The target is a small protein containing the DUF4031 domain, and the binder is an antibody Fv. The site combines a helical stretch and its adjoining loop with nearby strands and short helical segments, presenting small nonpolar residues, aromatic rings and several arginines.

Target sequence: MTVYIDPPAWPGHGRMWSHLVSDASFDELHAFAARLGVPRRAFERDHYDIPEHRYADAVRAGAVEVGSREVVRLLRAAGLRRRKGRAQRRSS

Starting design: VH: QVQLVQSGAEVKKPGASVKVSCKAFGYTFTDYYIHWVRQAPGQGLEWVGWIYPEAGYTNYAQKFQGRVTMTRDTSISTAYMELSRLRSDDTAVYYCARASPDDFWTTALLYWGQGTMVTVSS VL: DIQMTQSPSSVSASVGDRVTIACRASQSIDDLLNWYQQRPGKAPQLLIYAATKLQSGVPSRFSGSGSGTDFTLTINSLQPEDFATYYCQQDFSRPYTFGGGTKLEIK

Modelled complex:
Amino acid sequence: MTVYIDPPAWPGHGRMWSHLVSDASFDELHAFAARLGVPRRAFERDHYDIPEHRYADAVRAGAVEVGSREVVRLLRAAGLRRRKGRAQRRSS
Amino acid sequence: QVQLVQSGAEVKKPGASVKVSCKAFGYTFTDYYIHWVRQAPGQGLEWVGWIYPEAGYTNYAQKFQGRVTMTRDTSISTAYMELSRLRSDDTAVYYCARASPDDFWTTALLYWGQGTMVTVSS
Amino acid sequence: DIQMTQSPSSVSASVGDRVTIACRASQSIDDLLNWYQQRPGKAPQLLIYAATKLQSGVPSRFSGSGSGTDFTLTINSLQPEDFATYYCQQDFSRPYTFGGGTKLEIK
């Protein structure tokens, strides 16, 4: 069970962002993010949005650096992919 | 209407421990980190650490590591900070605080408890 | 740890004056800098977050500027209620260190 992060290349709110994902479960992802001090409201469907200044902390905590295409592949392989605009709810 | 209410002042001798409580009102206690910040008399503010109430995860400033323990009781929406092996330079007001909901990528402390004076004297 | 240096440590000014308070970080903290006001005997109150963003309910005479290592809080047209101590704080990396404070005295 591993948590992964892509480079902080996604702009928003005057900052650059990464996606933090799990290959196993949302429960693993939530626990990892909470230990980083990342609030639950940063969770978006199937990932956490991690601002650039927290990227190094995530890697130090054990997140494996991957490319953004690999993030999507990992989510699909784990059955955790939740696409924007689908009739699904954000939940466990 | 978010409110943090702290326990009353404490007087302790060197070598003792103190446990300060912080009861939360007006929001879902488990959704937000509780930070602890102290202020020695006539001095500036010093960050002690945080607790995440949902899971009980903690992070402490290095200078307090090994002497501070932060806990919570989610059934009464209360966070606790315990400081052990007290010494005179631990005399301070201890605040609990919670971050703003508006900007989740910062830890700007919007809501503060009233403070708890802890006096350590021989 | 990131050291936060405030200057001046105290300032005296008259009602209506413009006052600036400086805060310097020992390394770049991007715009992750907060400003607090503390009245005597009270808990701190958030004024500015993310270096420039005014907290809701804070008078517009307060403004923040800077990024990287050098930051400024400005109070335009000083009011009697602005008598307080002002603190900067970085939230770039733990521990979230504060500046030493600037005491504003109104004459």
């Amino acid at each position: 069970m591993t948590v992964y992060i892509d480079p902080p290349a996604w702009p928003g709110h005057g900052r650059m962002w990464s996606h933090l994902v799990s290959d196993a479960s949302f429960d693993e992802l939530h626990a990892f993010a909470a230990r980083l001090g990342v609030p639950r409201r940063a969770f978006e469907r199937d990932h956490y949005d991690i601002p650039e200044h927290r990227y190094a902390d995530a890697v130090r905590a054990g997140a494996v650096e991957v490319g953004s295409r690999e993030v999507v592949r990992l989510l699909r392989a784990a059955g955790l992919r939740r696409r924007k605009g689908r009739a699904q709810r954000r939940s466990s | 209407q978010v409110q943090l209410v702290q326990s009353g002042a404490e007087v302790k001798k060197p070598g003792a421990s103190v446990k300060v409580s912080c009861k939360a009102f007006g929001y879902t206690f488990t959704d937000y980190y509780i930070h602890w910040v102290r202020q020695a008399p006539g001095q500036g503010l010093e960050w002690v650490g945080w607790i995440y109430p949902e899971a009980g995860y903690t992070n402490y400033a290095q200078k307090f590591q090994g002497r501070v323990t932060m806990t919570r009781d989610t059934s009464i929406s209360t966070a606790y900070m315990e400081l052990s092996r007290l010494r005179s330079d631990d005399t301070a007001v201890y605040y609990c605080a919670r971050a703003s909901p508006d900007d989740f990528w910062t830890t700007a402390l919007l809501y503060w408890g009233q403070g708890t004076m802890v006096t350590v004297s021989s | 740890d990131i050291q936060m240096t405030q200057s001046p440590s105290s300032v005296s000014a008259s009602v209506g004056d413009r006052v600036t308070i400086a805060c310097r970080a020992s390394q770049s903290i991007d715009d992750l800098l907060n400003w607090y006001q503390q009245r005597p005997g009270k808990a701190p109150q958030l004024l500015i977050y993310a270096a420039t963003k005014l907290q809701s309910g804070v008078p517009s005479r307060f403004s923040g500027s800077g990024s990287g290592t050098d930051f400024t809080l400005t109070i335009n047209s000083l009011q009697p209620e602005d008598f307080a101590t002002y603190y900067c704080q970085q939230d770039f990396s733990r521990p979230y260190t504060f500046g030493g404070g600037t005491k504003l005295e109104i004459k």

Binder residues carry the prefix H: for the heavy chain or L: for the light chain, and target residues have no prefix. Numbering runs sequentially along each chain and follows no antibody scheme. All structures and binding effects here come from computation, and none from laboratory measurement. Each candidate is made from and compared with the working design, the best one up to that point.

## Candidate 1: L:Asp31Glu

L:Asp31Glu lengthens a CDR-L1 side chain that forms a salt bridge with Arg15. In this variant, recognition of the target is predicted to be poorer, and the aspartate stays. The complex cannot be modelled reliably. Since the charge is conserved, the extra methylene may place the carboxylate less well.

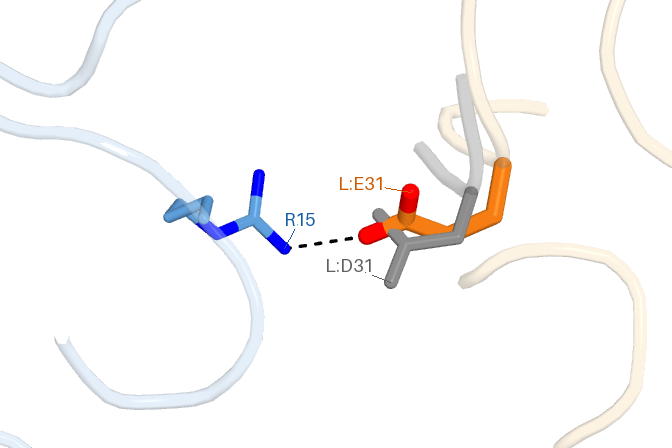
L:Asp31Glu is shown with the old side chain in gray, the new one in orange and the target's Arg15 in blue. These views use one predicted model apiece and draw its polar contacts as dashes; only those that persist from model to model count as bonds in the text.

## Candidate 2: L:Leu32Phe

L:Leu32Phe puts an aromatic ring where leucine rests against Arg15 and His53. The variant shows poorer predicted binding and is set aside. Its placement on the target is uncertain, but a larger, rigid ring may fit this space less well than a branched aliphatic chain.

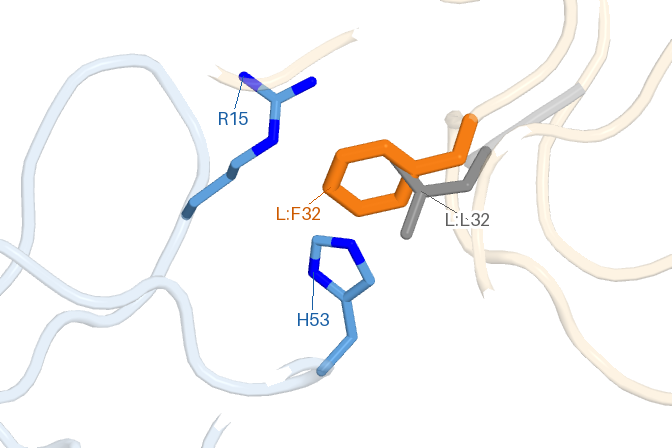
L:Leu32Phe is shown beside Arg15 and His53.

## Candidate 3: L:Asp91Ser

L:Asp91Ser alters a CDR-L3 residue whose backbone hydrogen-bonds to Arg54. The computed effect on binding is positive, and this becomes the working design. Serine keeps the backbone bond, and L:Tyr96 gains a hydrogen bond to Arg54. A smaller, neutral side chain probably lets the surrounding residues settle around the arginine.

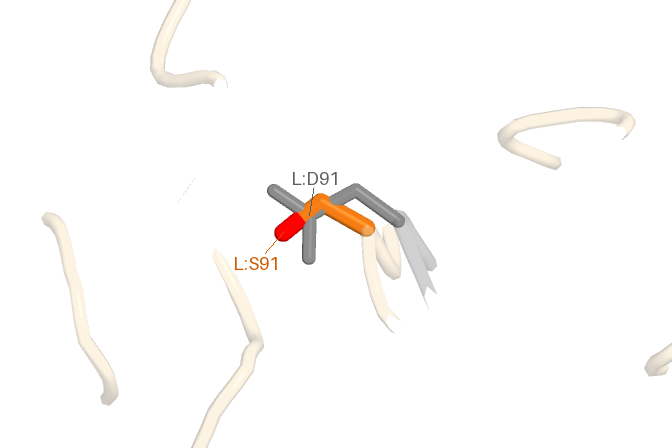
L:Asp91Ser is shown with no target residue near enough to be drawn.

## Candidate 4: H:Phe104Arg

H:Phe104Arg replaces a CDR-H3 ring that lies against Pro39, Arg41 and Ala42. In this variant, predicted recognition is far poorer, so the change is dropped. No dependable model of the complex emerges. The likely cost is twofold: a nonpolar packing surface is lost, and a positive charge arrives near Arg41.

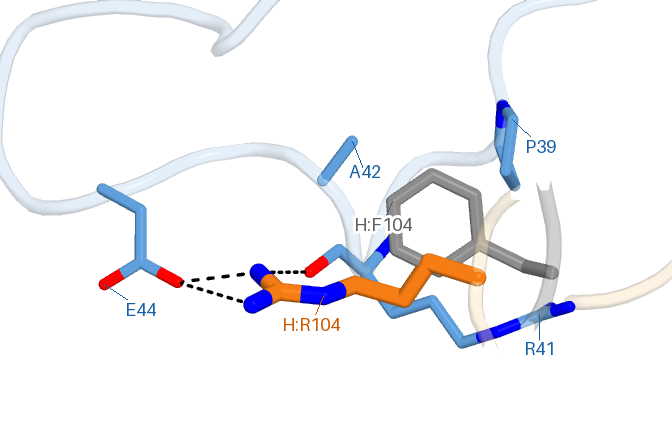
H:Phe104Arg is shown with Pro39, Arg41, Ala42 and Glu44.

## Candidate 5: L:Ser91Gln

L:Ser91Gln enlarges the serine that holds Arg54 through its backbone. The variant shows much poorer predicted binding, and serine is retained. Its contacts cannot be assigned with confidence. Both residues are polar and uncharged, which suggests that size matters here and that removing the original charge is not sufficient.

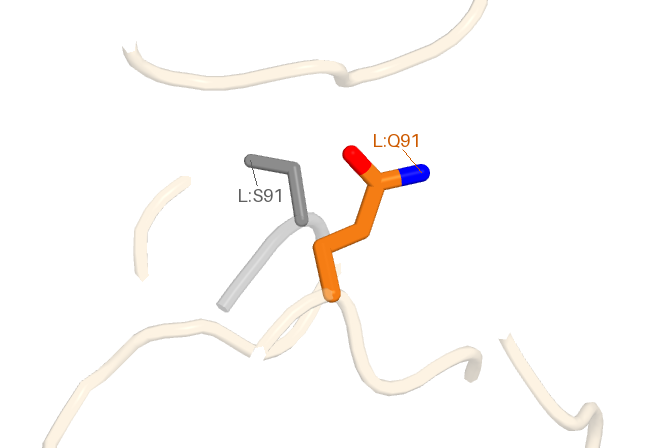
L:Ser91Gln is shown without target residues, none being within drawing range.

## Candidate 6: H:Tyr33Arg

H:Tyr33Arg removes a CDR-H1 tyrosine that covers Gly37 and Pro39 and hydrogen-bonds to the backbone of Ala34 and Val38. The predicted effect on binding is strongly negative, and the working design stands. The variant has no reliable bound structure. Glycine leaves a loop's backbone accessible, and a flexible, charged arginine probably cannot match the way a flat ring tipped with a hydroxyl fits against it.

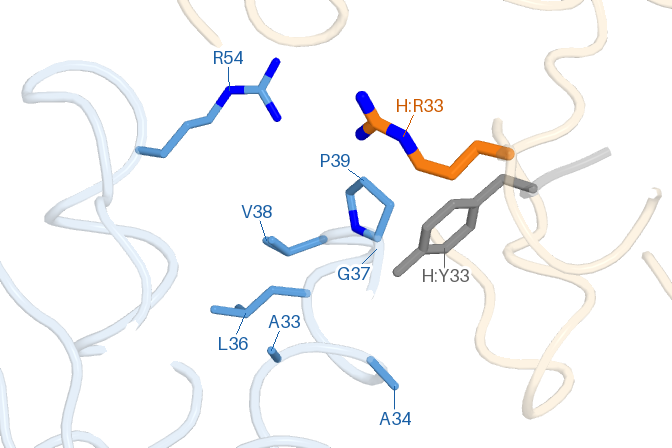
H:Tyr33Arg is shown with nearby target residues, including Ala34, Gly37, Val38, Pro39 and Arg54.

## Candidate 7: H:Tyr33Phe, L:Leu32Gln and L:Arg94Lys

H:Tyr33Phe deletes the hydroxyl that bonds to the backbone of Ala34 and Val38. L:Leu32Gln makes the residue against His53 polar, and L:Arg94Lys alters the salt-bridge partner of Asp57. In this triple variant, recognition is predicted to be far poorer, and none of the changes is kept. The complex is too uncertain to show new contacts. Losing the tyrosine's hydrogen bonds is a plausible cause, but its share cannot be separated from the others.

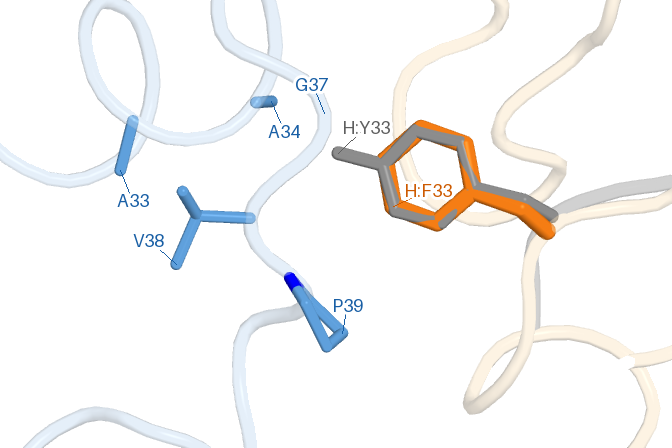
H:Tyr33Phe is shown with Ala33, Ala34, Gly37, Val38 and Pro39.

## Candidate 8: H:Tyr32Asp, H:Phe104Tyr and L:Phe92Ser

H:Tyr32Asp replaces a ring that touches Arg41, and H:Phe104Tyr adds a hydroxyl to the ring over Pro39, Arg41 and Ala42. L:Phe92Ser shrinks a residue that leans on His53 and bonds to Arg54 through its backbone. The variant shows better predicted binding, and all three changes enter the working design.

H:Asp32 only grazes Pro39, H:Tyr104 keeps the old ring's partners, and L:Ser92 keeps the backbone bond but loses His53. Elsewhere, H:Tyr33 adds packing against Ala34, while H:Arg98 comes close to the like-charged Arg41. An added acid may suit this arginine-rich surface, and a hydroxyl may suit the polar rim of the patch, but no single change can be credited.

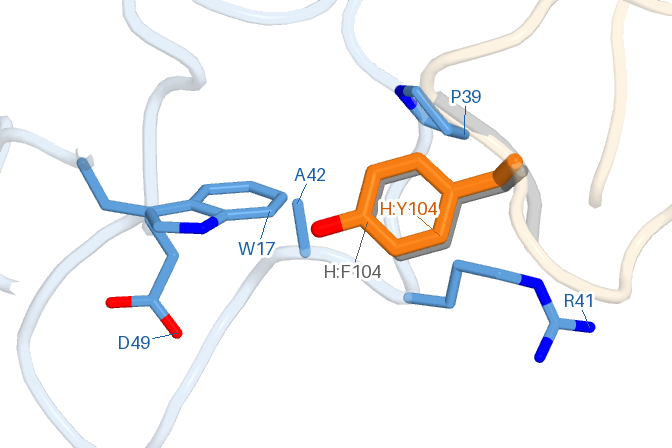
H:Phe104Tyr is shown with Trp17, Pro39, Arg41, Ala42 and Asp49.

## Candidate 9: H:Tyr104Val

H:Tyr104Val trades the ring on Pro39, Arg41 and Ala42 for a short, branched side chain. The modelled effect on binding is negative, so tyrosine stays. Valine reaches Pro39 and Arg41 but misses Ala42. H:Trp105 leaves His13 and Arg15 and picks up Val38, Ala42 and Arg54, while H:Tyr33 loses its packing against Ala34. Valine seems too small to fill the patch and keep its neighbor in place.

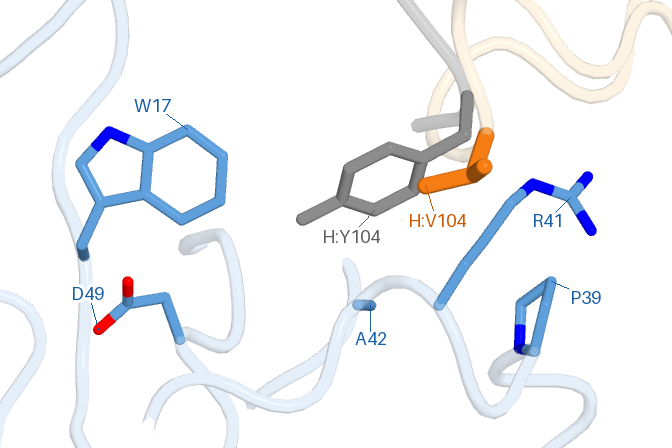
H:Tyr104Val is shown among Trp17, Pro39, Arg41, Ala42 and Asp49.

## Candidate 10: H:Tyr33Trp, L:Leu32Thr and L:Tyr96Phe

H:Tyr33Trp enlarges the residue bonded to the backbone of Ala34 and Val38. L:Leu32Thr shortens the side chain against His53, and L:Tyr96Phe removes the hydroxyl that bonds to Arg54. In this variant, computed recognition is much poorer, and the candidate is discarded.

Tryptophan covers Ala34, Gly37, Val38 and Pro39 without the backbone bonds. Threonine still meets His53, and phenylalanine merely rests on Arg54. New hydrogen bonds, from H:Thr107 to Arg54 and from L:Arg94 to the Arg35 backbone, do not make up the difference. Packing alone may be a poor substitute for the tyrosine hydroxyls, although no change is isolated here.

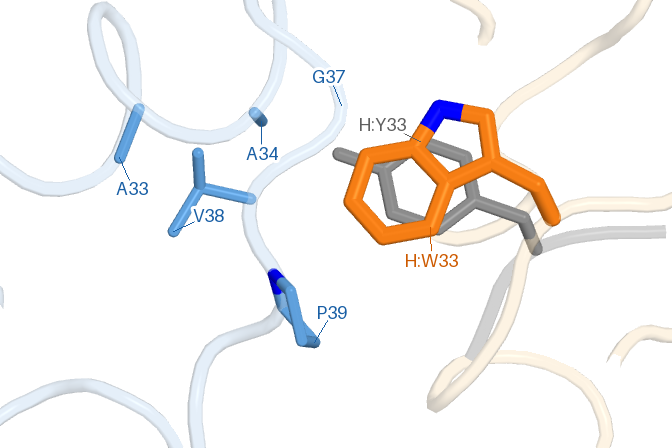
H:Tyr33Trp is shown beside Ala33, Ala34, Gly37, Val38 and Pro39.

## Candidate 11: H:Trp105Gln

H:Trp105Gln replaces a CDR-H3 tryptophan that spans His13, Arg15, Trp17 and Pro51 and bonds to His53 through its backbone. The variant shows far poorer predicted binding and is not carried forward. Glutamine keeps Pro51 and the His53 bond, touches Pro39 and hydrogen-bonds to the Asp49 backbone, while H:Thr107 gains a bond to Arg54. Contact with His13, Arg15 and Trp17 is gone, so the broad indole surface appears to be worth more than the added polar bonds.

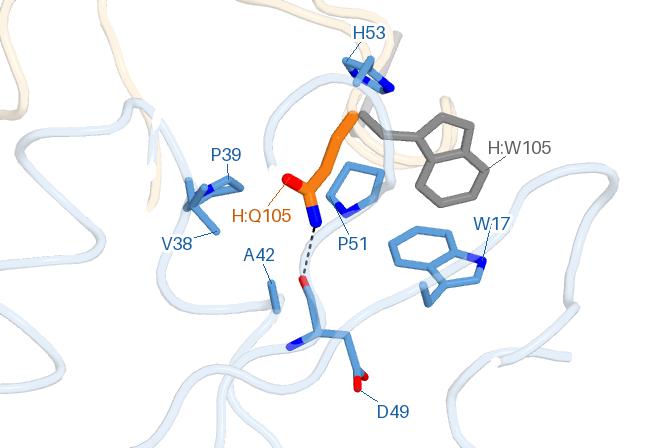
H:Trp105Gln is shown with target residues including Trp17, Pro39, Asp49, Pro51 and His53.

## Candidate 12: L:Ser92Phe

L:Ser92Phe returns the starting residue to a position where serine offers only a backbone bond to Arg54. The predicted effect on binding is positive, and the change joins the working design. Phenylalanine keeps that bond and again lies against His53, the likely source of the gain. This suggests that candidate 8 benefits from one or both heavy-chain changes, despite its serine.

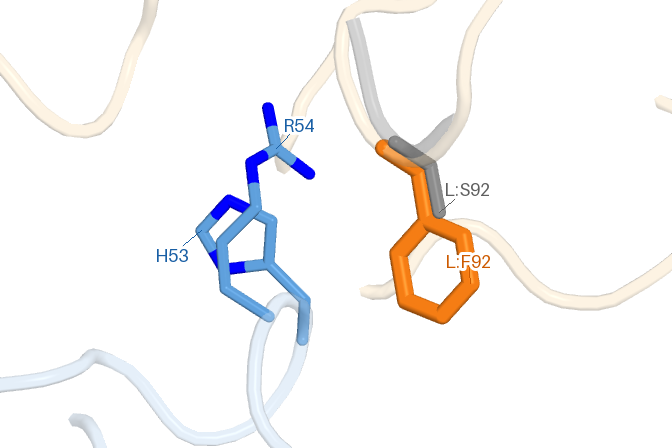
L:Ser92Phe is shown with His53 and Arg54.

## Candidate 13: H:Trp105His, L:Asp31Gln and L:Phe92Tyr

H:Trp105His shrinks the ring system on His13, Arg15, Trp17 and Pro51. L:Asp31Gln neutralizes the salt-bridge partner of Arg15, and L:Phe92Tyr adds a hydroxyl to the ring on His53. In this variant, recognition is expected to be far poorer, and all three changes are dropped. No trustworthy bound arrangement is found. Weakening both the packing and the charge pairing at Arg15 could be responsible, though the individual effects are unresolved.

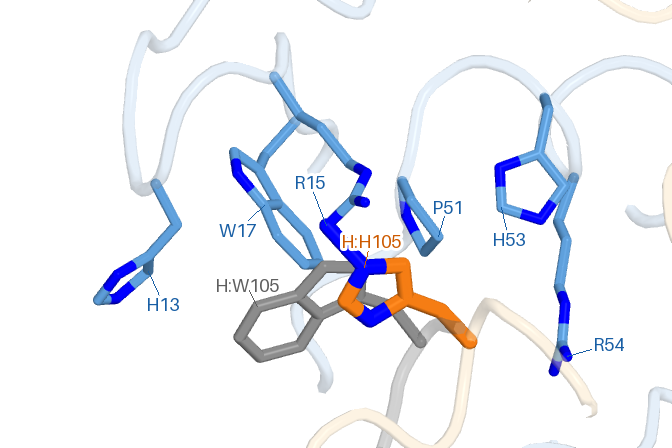
H:Trp105His is shown with His13, Arg15, Trp17, Pro51, His53 and Arg54.

## Candidate 14: H:Tyr52Met, H:Tyr57Asp and H:Trp105Gly

H:Tyr52Met and H:Tyr57Asp replace CDR-H2 rings on the target helix, the first touching Ala34 and the second Ala31, Ala34 and Arg35. H:Trp105Gly removes the side chain across His13, Arg15, Trp17 and Pro51. The variant shows much poorer modelled binding, leaving the working design unchanged.

Methionine still meets Ala34, aspartate only brushes Ala34 and Arg35, and glycine makes just a backbone bond to His53. H:Tyr104 loses Pro39 and Arg41, and L:Arg94 loses a bond to the Leu36 backbone, although the H:Ser100 backbone gains one to Arg41. Given candidate 11, the missing indole could account for much of the decline, so the cost of the CDR-H2 changes remains unknown.

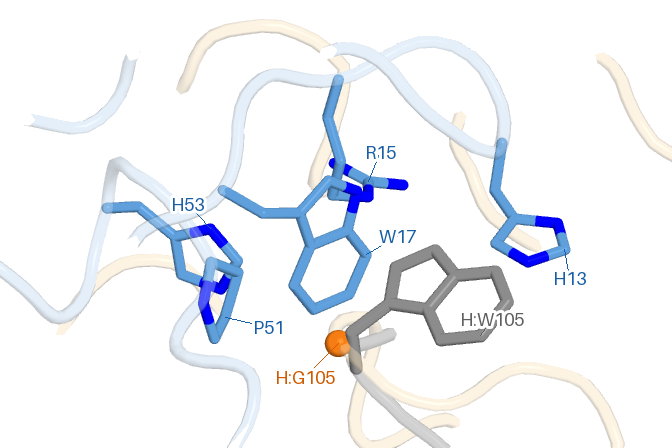
H:Trp105Gly is shown with His13, Arg15, Trp17, Pro51 and His53.

## Candidate 15: H:Tyr104Lys

H:Tyr104Lys puts a flexible cation in place of the ring on Pro39, Arg41 and Ala42. The computed effect on binding is negative, and tyrosine is retained. Lysine touches Arg41 and Ala42 but loses Pro39. The H:Ser100 backbone gains a bond to Arg41, while H:Trp105 leaves Arg15 and the backbones of L:Ser91 and L:Phe92 release Arg54. Together with arginine and valine, this points to a preference for a flat, uncharged ring.

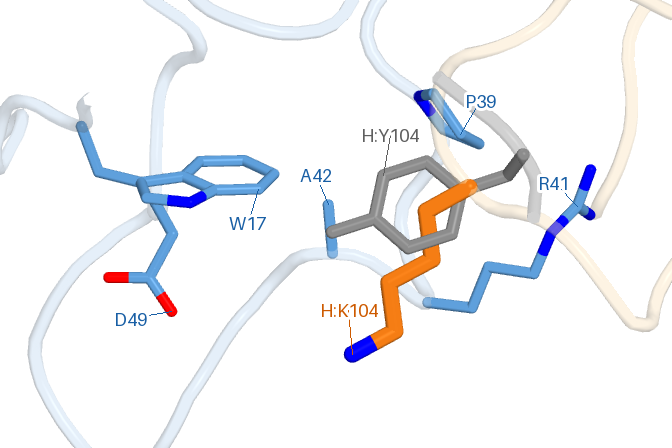
H:Tyr104Lys is shown beside Trp17, Pro39, Arg41, Ala42 and Asp49.

## Candidate 16: L:Arg94Glu

L:Arg94Glu reverses the charge of a CDR-L3 residue that, in the working design, hydrogen-bonds to the Leu36 backbone. In this variant, recognition of the target is predicted to be better, and the change is kept. Glutamate makes no lasting contact with the target, and the bonds to Arg54 from L:Ser91, L:Phe92 and L:Tyr96 disappear. The contacts therefore do not explain the gain. A better overall charge match with the arginine-rich site is one possibility.

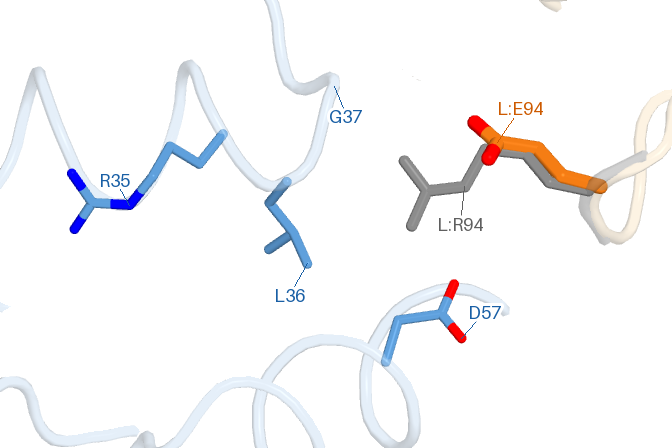
L:Arg94Glu is shown with Arg35, Leu36, Gly37 and Asp57.

## The best design

Candidate 16 is the best of the series, with far better predicted binding than the starting design and a confidently modelled interface. It differs from the start by H:Tyr32Asp, H:Phe104Tyr, L:Asp91Ser and L:Arg94Glu.

Final design: VH: QVQLVQSGAEVKKPGASVKVSCKAFGYTFTDDYIHWVRQAPGQGLEWVGWIYPEAGYTNYAQKFQGRVTMTRDTSISTAYMELSRLRSDDTAVYYCARASPDDYWTTALLYWGQGTMVTVSS VL: DIQMTQSPSSVSASVGDRVTIACRASQSIDDLLNWYQQRPGKAPQLLIYAATKLQSGVPSRFSGSGSGTDFTLTINSLQPEDFATYYCQQSFSEPYTFGGGTKLEIK

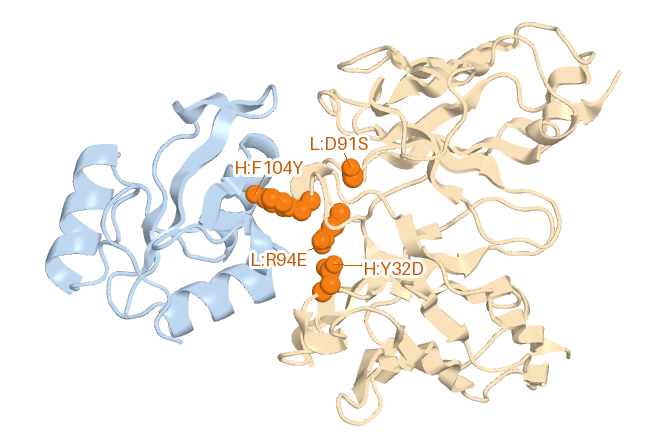
The whole final complex is shown with the target in pale blue, the binder in pale orange and the side chains that differ from the start as orange spheres.

## What the target wants from a binder

The predictions favor an interface built on heavy-chain aromatic residues. H:Tyr33 supplies both a ring for the Gly37 to Pro39 loop and a hydroxyl for the backbone of Ala34 and Val38. Position H:104 suits tyrosine or phenylalanine over Pro39, Arg41 and Ala42, and H:Trp105 provides the breadth to span His13, Arg15, Trp17 and Pro51. H:Trp50, H:Tyr52 and H:Tyr57 cover the helix and adjoining Gly37, though none is tested alone.

On the light chain, the predictions favor aspartate at L:31 for Arg15, with leucine at L:32 and phenylalanine at L:92 against His53. A small, neutral serine is preferred at L:91, and glutamate is preferred to arginine at L:94 even without a steady contact.

The changes to avoid are positive charges at H:33 or H:104, smaller nonaromatic residues at H:104 or H:105, and bulkier replacements at L:31, L:32 or L:91. In these models, extra hydrogen bonds do not repay the loss of a well-seated aromatic side chain.